Engineer: The target is a MazF family transcriptional regulator from Kocuria sp. WN036, possibly just one domain of it: MGGLRLPAEFVRGAVFLADLGGGKRPWIVVSNNHRNRSLDNVAAVKVTTTAKYTSLATVVTLPEGECISGYVRCDSLTMIYKDEFDRHLGGLGRQTMAEVAEGLKAALSLS

The starting binder is an antibody Fv: VH: EVQLQESGPSLVKPSQTLSLTCSVTGDSVTSDIWSWIRKFPGNKLEYMGYIILEGLKAYHPSLKSRISITRDTSKNQYYLQLNSVTTEDTATYYCASLQDGVWGAGTTVTVSS VL: DIVLTQSPATLSVTPGDSVSLSCRASQSVYNFLHWYQQKSHESPRLLIKYAKYLESGIPSRFSGSGSGTDFTLSINSVETEDFGMYFCQQTGGFPYTFGGGTKLEIK

Folding the sequences together gives this model.
């Protein structure tokens, strides 16, 4: 029973665990909070342990001091239903989320 | 039910390494977010860090140069190491399951010469 | 770090009184605010998670409210077993932080 995760607010920058069929992984909510409050799903990007692609503009290295370590794959943008998340790890800092936003711009060719 | 028990020395000298063990029963040490928390004299609580999944970790920034959290899946235990301790590290140390809000009984460690 | 300020530091009451304990965060933690009780010589006990959700096994006289920066733990009709320390904790930002506590003591 995932009671603690179910009552959580799904806010931009929050880090949750979810298993979408390939094993449990950390995901960062990147959708805006108005949408996050209103709908039953959120847009999120995956955190991985793979250092191989760190030079890509779409990969953000998580700095020390964040609630999770690893690399953010901004090109892994996925719509995830709120009931698929089972644990909350914390929220990323403002500077880190600015870097994620830049990675998303690169992944989606936005200006 | 998940139960946690701390073990280790109650007295450590300044500049030494504090090493504590948390023994976990009722769940696998690989299946949850496993934390170390300490309570200083005067009742101030400090979240030190955690280990999850395949050994992913997060540490309080003020401790990152001195702290290590590790685990041994065969013993179902996880560990705290805190290097270069000073008297300011005197505290009651708790292991805890973040997911379940379950804490061990705590172990008091005094850092004194 | 997100600072949690609890007030009052000490609250002296008679069993049967109703009380409210305050926790204020230095920035929004949304609903990622949790309440613990710690009695002398015991480990902390989780009472309320996510600001207002009562943990299994906790008496219904405990309730939580608030969001963002201002949170309240309420005890309706304090019982003798309720005396002890109460801490708020946030998990909205890292490092996670605790409040300084409120001591609930018998008048």
């Amino acid at each position: 029973m995932g009671g603690l995760r179910l009552p959580a607010e799904f806010v931009r920058g929050a880090v949750f665990l979810a298993d979408l069929g390939g094993g449990k992984r950390p995901w960062i909510v990147v959708s805006n909070n108005h949408r996050n409050r209103s709908l039953d799903n959120v847009a999120a990007v995956k955190v991985t342990t793979t250092a191989k692609y760190t030079s890509l503009a779409t990969v953000v290295t998580l700095p020390e001091g964040e609630c999770i370590s690893g690399y953010v794959r901004c090109d892994s943008l996925t719509m995830i239903y709120k009931d698929e998340f089972d644990r909350h790890l914390g929220g990323l800092g403002r500077q880190t989320m600015a870097e994620v936003a830049e990675g998303l711009k690169a992944a989606l060719s936005l200006s | 039910e998940v139960q946690l028990q701390e073990s280790g020395p109650s007295l450590v000298k300044p500049s030494q390494t504090l090493s504590l063990t948390c023994s976990v029963t009722g769940d696998s040490v690989t299946s949850d977010i496993w934390s170390w928390i300490r309570k200083f004299p005067g009742n101030k609580l400090e979240y030190m860090g955690y280990i999850i999944l395949e050994g992913l970790k997060a540490y309080h920034p003020s401790l990152k140069s001195r702290i290590s959290i590790t685990r041994d899946t065969s013993k179902n235990q996880y560990y705290l190491q805190l290097n270069s301790v000073t008297t300011e590290d005197t505290a009651t140390y708790y292991c805890a399951s973040l997911q379940d809000g379950v804490w061990g009984a705590g172990t008091t460690v005094t850092v004194s010469s | 770090d997100i600072v949690l300020t609890q007030s009052p530091a000490t609250l002296s009451v008679t069993p049967g009184d109703s009380v409210s304990l305050s926790c204020r965060a230095s920035q929004s933690v949304y609903n990622f605010l949790h309440w613990y009780q710690q009695k002398s010589h015991e480990s902390p006990r989780l009472l309320i998670k996510y600001a207002k959700y009562l943990e299994s096994g906790i008496p219904s006289r405990f309730s939580g409210s608030g969001s963002g920066t201002d949170f309240t733990l309420s005890i309706n009709s304090v019982e003798t077993e309720d005396f002890g320390m109460y801490f708020c904790q946030q998990t909205g930002g890292f490092p996670y932080t605790f409040g300084g506590g409120t001591k609930l003591e018998i008048k």

Where do they meet?

Analyst: On a patch of target strands and loops. H: and L: mark the binder's heavy and light chains, each numbered sequentially, and unprefixed residues are the target's. CDR-H2 lies against P26, C67 and I68, H:D32 forms a salt bridge with R87, CDR-L1 and CDR-L2 cover P7 to V11, and CDR-L3 reaches C67, L89 and G91. All these structures are predictions, and the verdicts on binding are computed from them, not measured.

Engineer: What does the first trial, H:L56→M in CDR-H2, do?

Analyst: It ranks better and becomes the best design so far. Methionine keeps leucine's contacts with P26 and I68 and adds T49, probably because its longer, flexible chain reaches further. Nearby, H:E54 gains a hydrogen bond to T49 and H:K57 a backbone one to S69, though H:S31 loses its bond to R87.

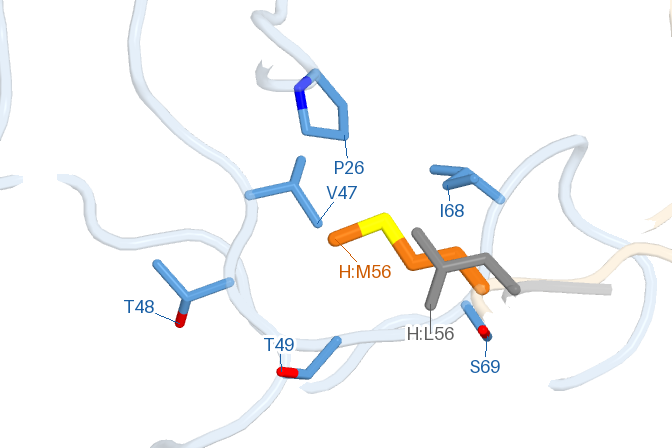
H:L56→M near P26, T49 and I68, with the old side chain gray, the new one orange and target residues blue. In every panel, a dashed line is a polar contact in that particular model; the text counts only contacts that most of the models share.

Engineer: And L:F94→I in CDR-L3?

Analyst: The ranking is about the same, so it is not kept. Phenylalanine rests against E66 and C67, isoleucine against C67 alone. Backbone bonds to S69 and G91 also go, yet the ring seems dispensable.

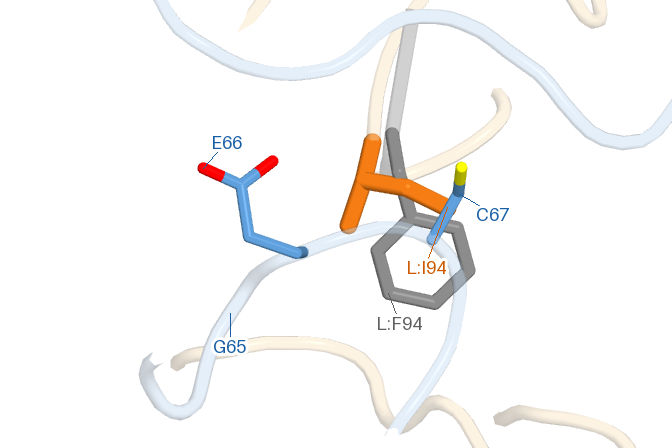
L:F94→I beside target G65, E66 and C67.

Engineer: What about H:L53→Y in CDR-H2 with L:Y30→R in CDR-L1?

Analyst: That ranks far worse and is dropped. H:L53 sits against K24 and P26, and L:Y30 against E9 and V11, but the variant cannot be placed reliably on the target. A bulkier residue at H:53 or the lost ring at L:30 could be responsible.

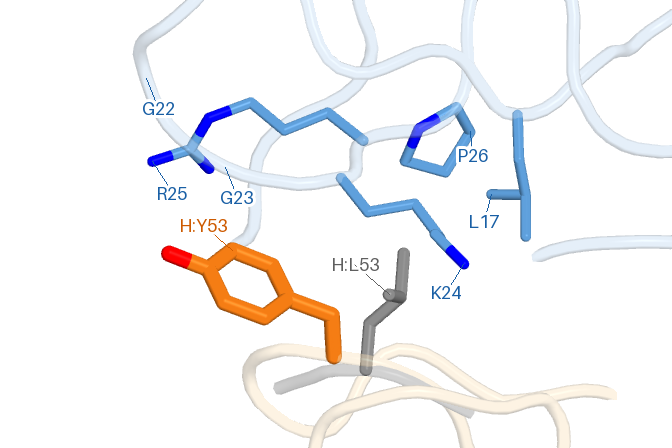
H:L53→Y near target L17, K24, R25 and P26.

Engineer: How do L:F32→Y in CDR-L1 and L:Y96→F in CDR-L3 fare?

Analyst: The pair is predicted to bind far more tightly, and both carry forward. L:Y32 keeps the ring against A8, E9 and H88, adds V11 and hydrogen-bonds to the E9 backbone. L:F96 gives up tyrosine's contact and backbone bond with L89 and lies against C67 and G90 instead. Meanwhile H:Y50 meets L89, and L:Y50 bonds to H88. A hydroxyl may be more useful at L:32 than at L:96, but neither mutation is tested alone.

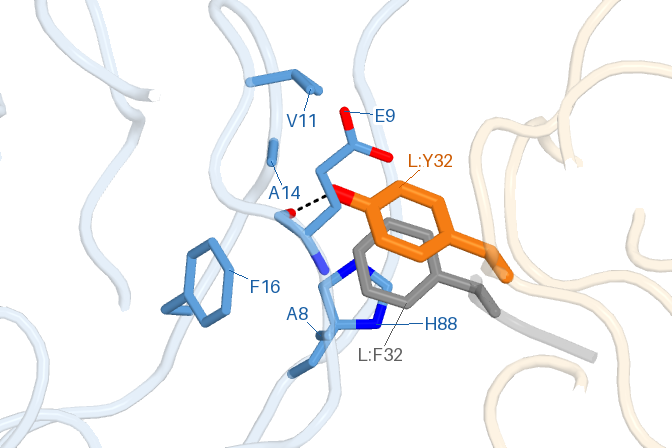
L:F32→Y among target A8, E9, V11 and H88.

Engineer: What happens with H:L53→I?

Analyst: There is no real change in rank, and leucine stays. Isoleucine holds K24, R25 and P26 but lets go of L17, which H:I33 picks up. Either aliphatic shape appears to suit the proline and the nonpolar stems of these basic residues.

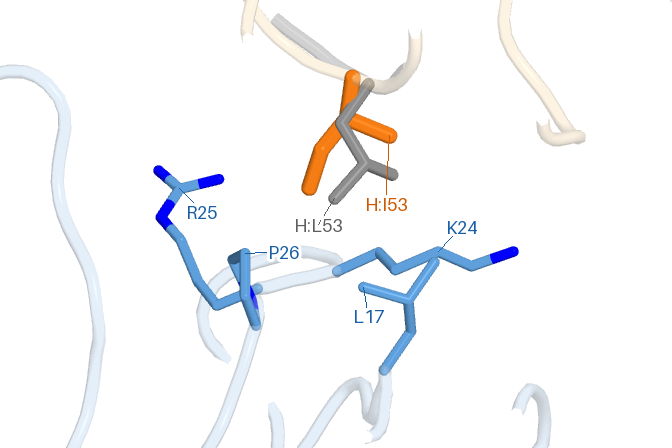
H:L53→I against target L17, K24, R25 and P26.

Engineer: And L:Y30→R with L:Y53→V in CDR-L2?

Analyst: They rank far worse and are discarded. The tyrosines that cover E9, V11 and P7 are gone, and no dependable complex emerges. Arginine might seem a natural partner for E9, yet both variants carrying it fall sharply. That casts suspicion on it without isolating it.

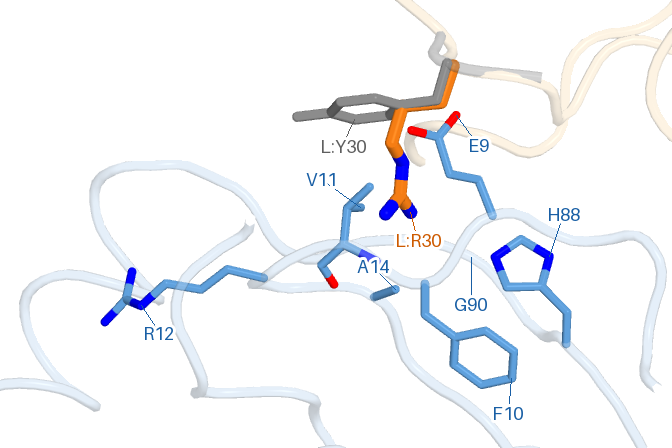
L:Y30→R near target E9 and V11, with the variant laid onto the earlier design's pose.

Engineer: What comes of L:Y32→T with the framework mutation L:K49→R?

Analyst: Predicted binding is much weaker, so neither is kept. Threonine touches only H88, losing A8, V11 and both the contact and the hydrogen bond with E9. L:K49 just grazes P7, whereas arginine brings its positive charge close to R87. Lost ring surface and repulsion may both contribute.

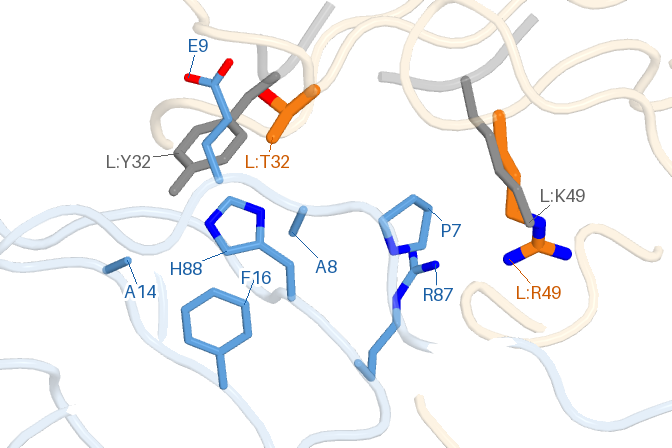
L:Y32→T and L:K49→R near target P7, A8, E9, R87 and H88.

Engineer: How about L:Y50→V in CDR-L2?

Analyst: On its own it ranks far worse, and tyrosine stays. L:Y50 spans P7, A8 and H88 and hydrogen-bonds to that histidine, while the valine variant has no trustworthy placement. Valine is presumably too short to bridge these stretches of the target, and it has no hydroxyl.

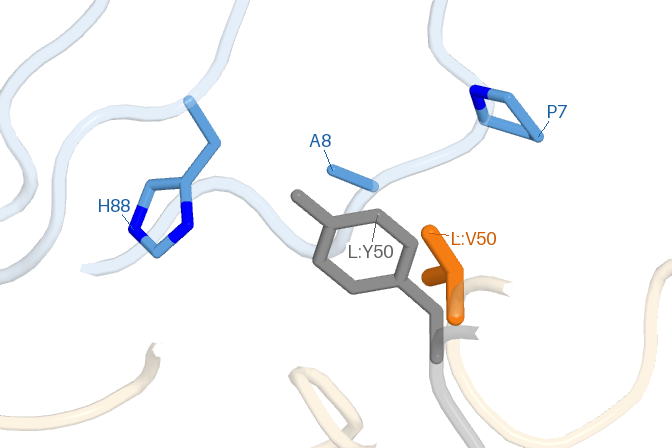
L:Y50→V beside target P7, A8 and H88.

Engineer: And H:D32→I in CDR-H1 with L:Y30→F?

Analyst: The ranking holds about level, and the best design so far stands. Isoleucine trades the R87 salt bridge for nonpolar contact with L17 and R87. L:F30 keeps V11 but loses E9. Neither the salt bridge nor this hydroxyl looks essential, although the two effects could offset each other.

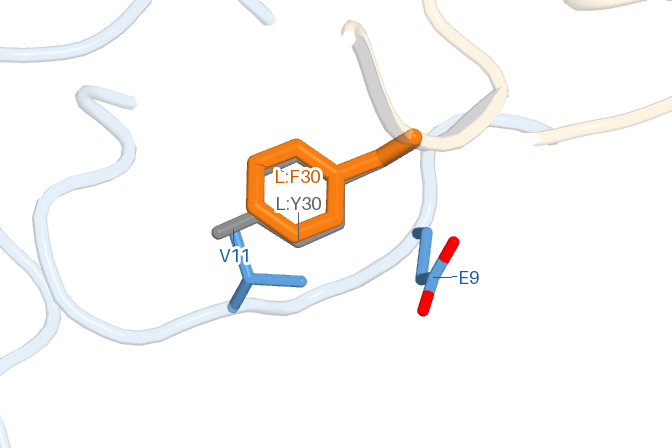
L:Y30→F next to target E9 and V11.

Engineer: What do L:Y30→D and L:Y32→L do together?

Analyst: They rank far worse and are left behind. Both rings over E9 and V11 disappear, and the binder's position becomes uncertain. Aspartate would put negative charge near E9, and leucine cannot make tyrosine's side-chain hydrogen bond, but these are only plausible causes.

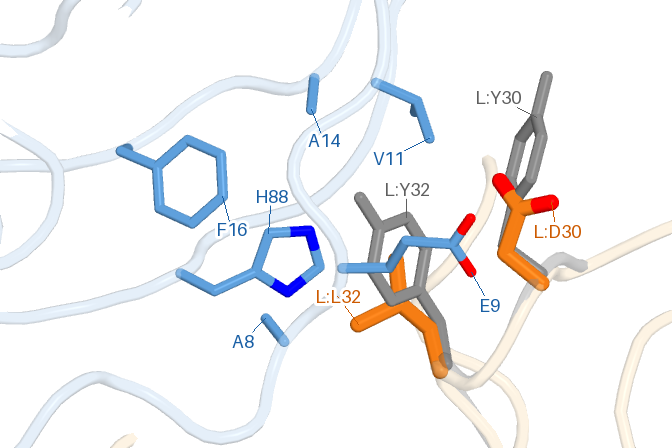
L:Y32→L and L:Y30→D near target A8, E9, V11 and H88, with the variant laid onto the earlier design's pose.

Engineer: What about H:I52→F in CDR-H2 with H:D100→V in CDR-H3?

Analyst: Predicted binding is essentially unchanged, so neither is adopted. H:52 switches from I68 to L17, and its neighbor H:L53 loses K24 and R25, while backbone bonds form to S69, E9 and G91. The larger ring seems to redistribute contacts for no net gain. Neither residue at H:100 touches the target consistently.

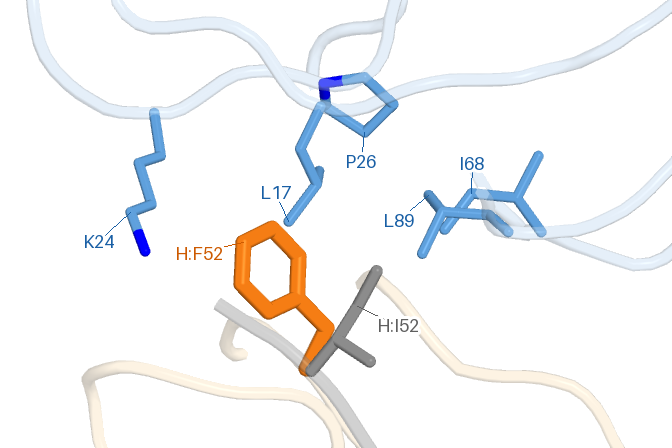
H:I52→F among target L17, K24, P26, I68 and L89.

Engineer: And H:M56→I with H:Q99→L in CDR-H3?

Analyst: This also ranks about the same and is set aside. Isoleucine retains P26, T49 and I68 but not T48. H:L99 lacks glutamine's contact with R87, which instead gains a salt bridge from H:D100 and a backbone bond from H:L98. Those may compensate. Since isoleucine reaches T49 too, methionine's length is unlikely to be the whole story at H:56.

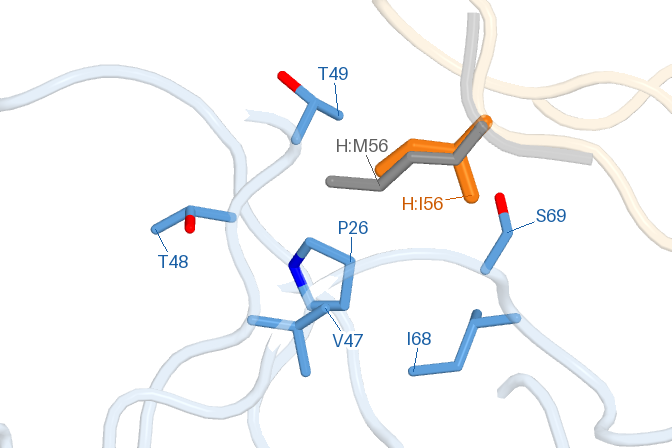
H:M56→I near target P26, T48, T49 and I68.

Engineer: How does H:A58→M in CDR-H2 do with L:G92→Y in CDR-L3?

Analyst: It is predicted to bind worse and is not retained. Methionine extends from C67 to I68 and S69. Where glycine only skims G91, tyrosine meets V11, G90 and G91 and makes a backbone bond to G91. However, H:I52 loses I68, H:L53 loses R25 and H:M56 loses T48. The added bulk may unsettle CDR-H2, though which mutation does so is unclear.

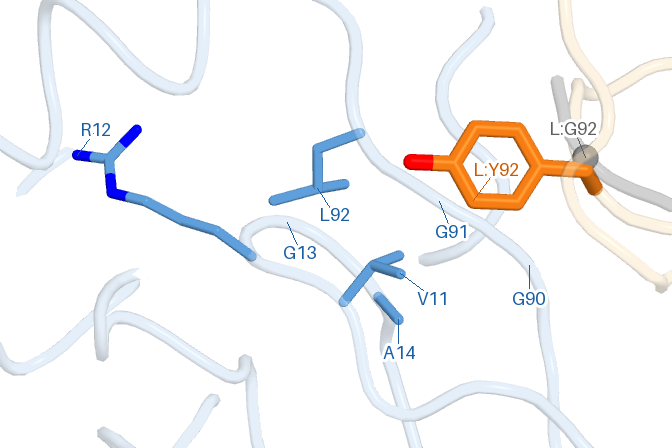
L:G92→Y near target V11, G90 and G91.

Engineer: What about H:K57→H in CDR-H2 with L:N31→M in CDR-L1?

Analyst: The pair ranks far worse and is dropped. Histidine keeps backbone bonding to S69 and adds contact there. Methionine touches P7 and A8 but cannot replace asparagine's hydrogen bonds to the P7 and E9 backbone. That looks the likelier cost, though H:L53 also loses R25 and P26, and H:K64 its salt bridge with E64.

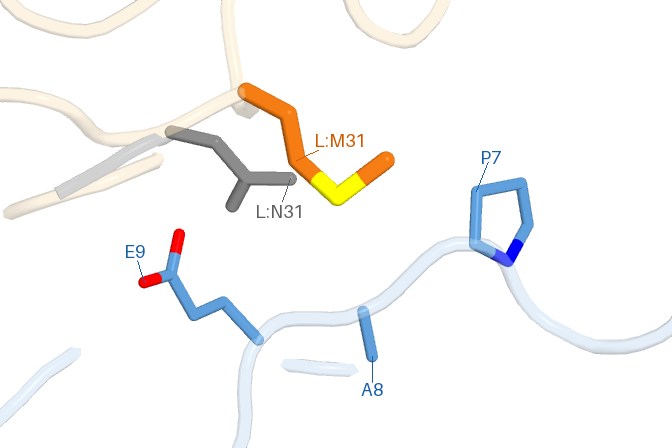
L:N31→M beside target P7, A8 and E9.

Engineer: And L:T91→S with L:G93→L, both in CDR-L3?

Analyst: Together they are predicted to bind better, giving a new best design so far. Serine, like threonine, only brushes H88 through G91. Leucine lightly touches G91, L92 and G93, where glycine has no lasting contact. Between them, L:G92 regains its backbone bond to G91. The loop may sit more favorably, but such light contacts explain little, and the credit cannot be divided.

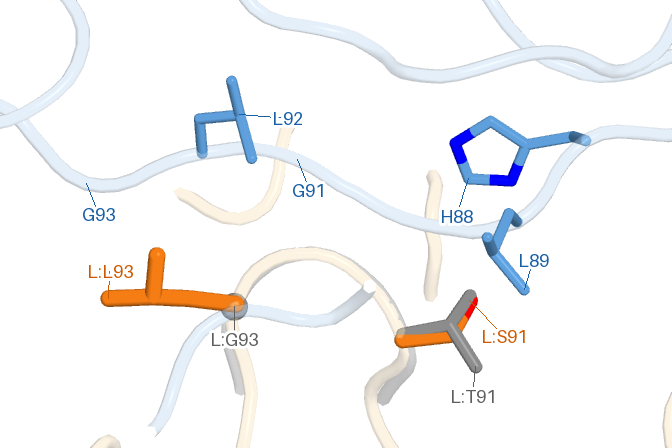
L:T91→S and L:G93→L near target H88, L89, G91, L92 and G93.

Engineer: What happens with L:Y30→L and L:Y32→R?

Analyst: Much weaker binding is predicted, and both tyrosines stay. Leucine keeps V11 but not E9. Arginine hydrogen-bonds to the E9 backbone and H88 and rests on H88, but no longer covers A8, E9 or V11. L:N31 also loses its bond to E9. Hydrogen bonds apparently cannot make up for the missing rings.

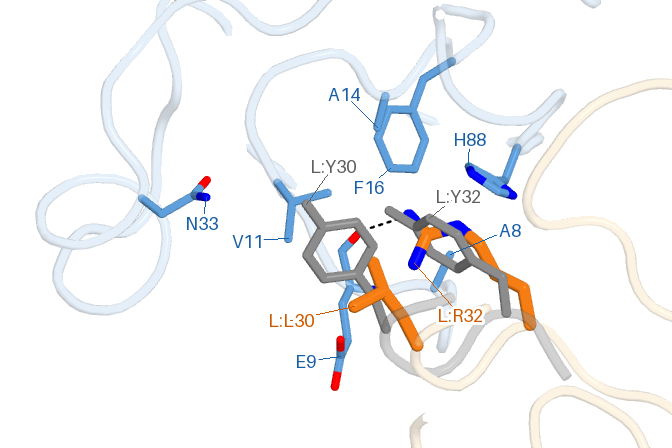
L:Y32→R and L:Y30→L near target A8, E9, V11 and H88.

Engineer: And L:Y32→E with L:F94→I?

Analyst: That ranks far worse and is discarded. No reliable complex is modelled, so the fate of the contacts from L:Y32 to A8, E9, V11 and H88, and from L:F94 to E66 and C67, is unknown. L:F94→I alone is neutral in an earlier design, which points to the glutamate, probably because it removes the ring and sets negative charge beside E9.

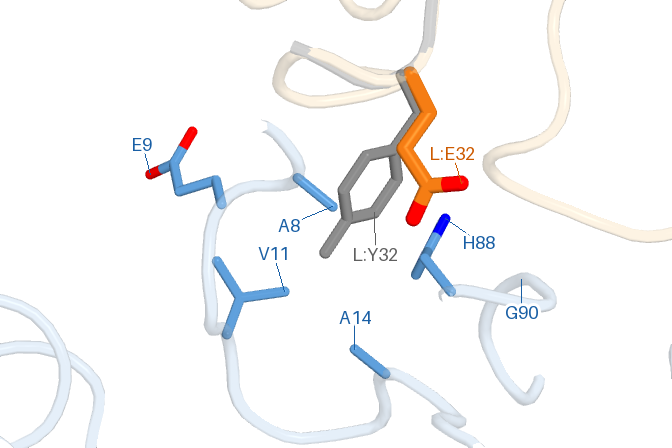
L:Y32→E near target A8, E9, V11 and H88, with the variant laid onto the earlier design's pose.

Engineer: Which design is best overall?

Analyst: The one carrying H:L56→M, L:F32→Y, L:Y96→F, L:T91→S and L:G93→L. It ranks far better than the start, and its interface is predicted with confidence.

Its sequence is: VH: EVQLQESGPSLVKPSQTLSLTCSVTGDSVTSDIWSWIRKFPGNKLEYMGYIILEGMKAYHPSLKSRISITRDTSKNQYYLQLNSVTTEDTATYYCASLQDGVWGAGTTVTVSS VL: DIVLTQSPATLSVTPGDSVSLSCRASQSVYNYLHWYQQKSHESPRLLIKYAKYLESGIPSRFSGSGSGTDFTLSINSVETEDFGMYFCQQSGLFPFTFGGGTKLEIK

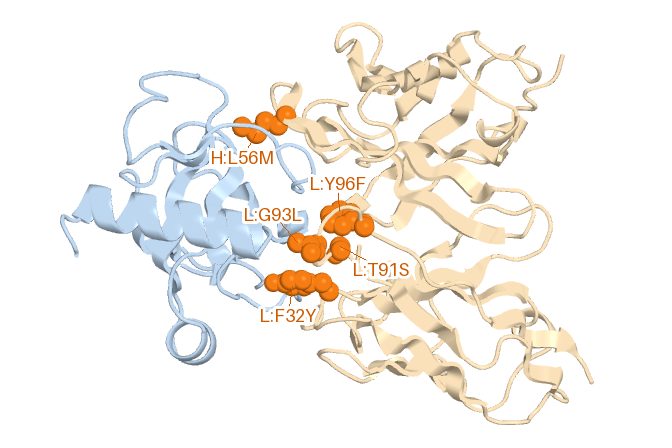
The whole final complex, with the target pale blue, the binder pale orange and side chains that differ from the start as orange spheres.

Engineer: So what does this target want from a binder?

Analyst: The predictions chiefly favor aromatic cover for P7, A8, E9, V11 and H88. That means tyrosine at L:50, the clearest single requirement, tyrosine at L:32, and tyrosine or phenylalanine at L:30, with L:N31 bonding to the target backbone. In CDR-L3 they favor L:F96 against C67 and G90, and L:S91 and L:L93 flanking a glycine that bonds to G91, though all these mutations are judged in pairs.

On the heavy chain they favor aliphatic side chains around P26 and I68: leucine or isoleucine at H:53, and methionine or possibly isoleucine at H:56. The partners of R87 look more interchangeable.

They disfavor shrinking L:Y50 and, with the caution that paired mutations share the blame, replacing the rings at L:30 and L:32 with charged or aliphatic residues, making L:31 nonpolar, moving positive charge toward R87, or enlarging H:58 and L:92 together.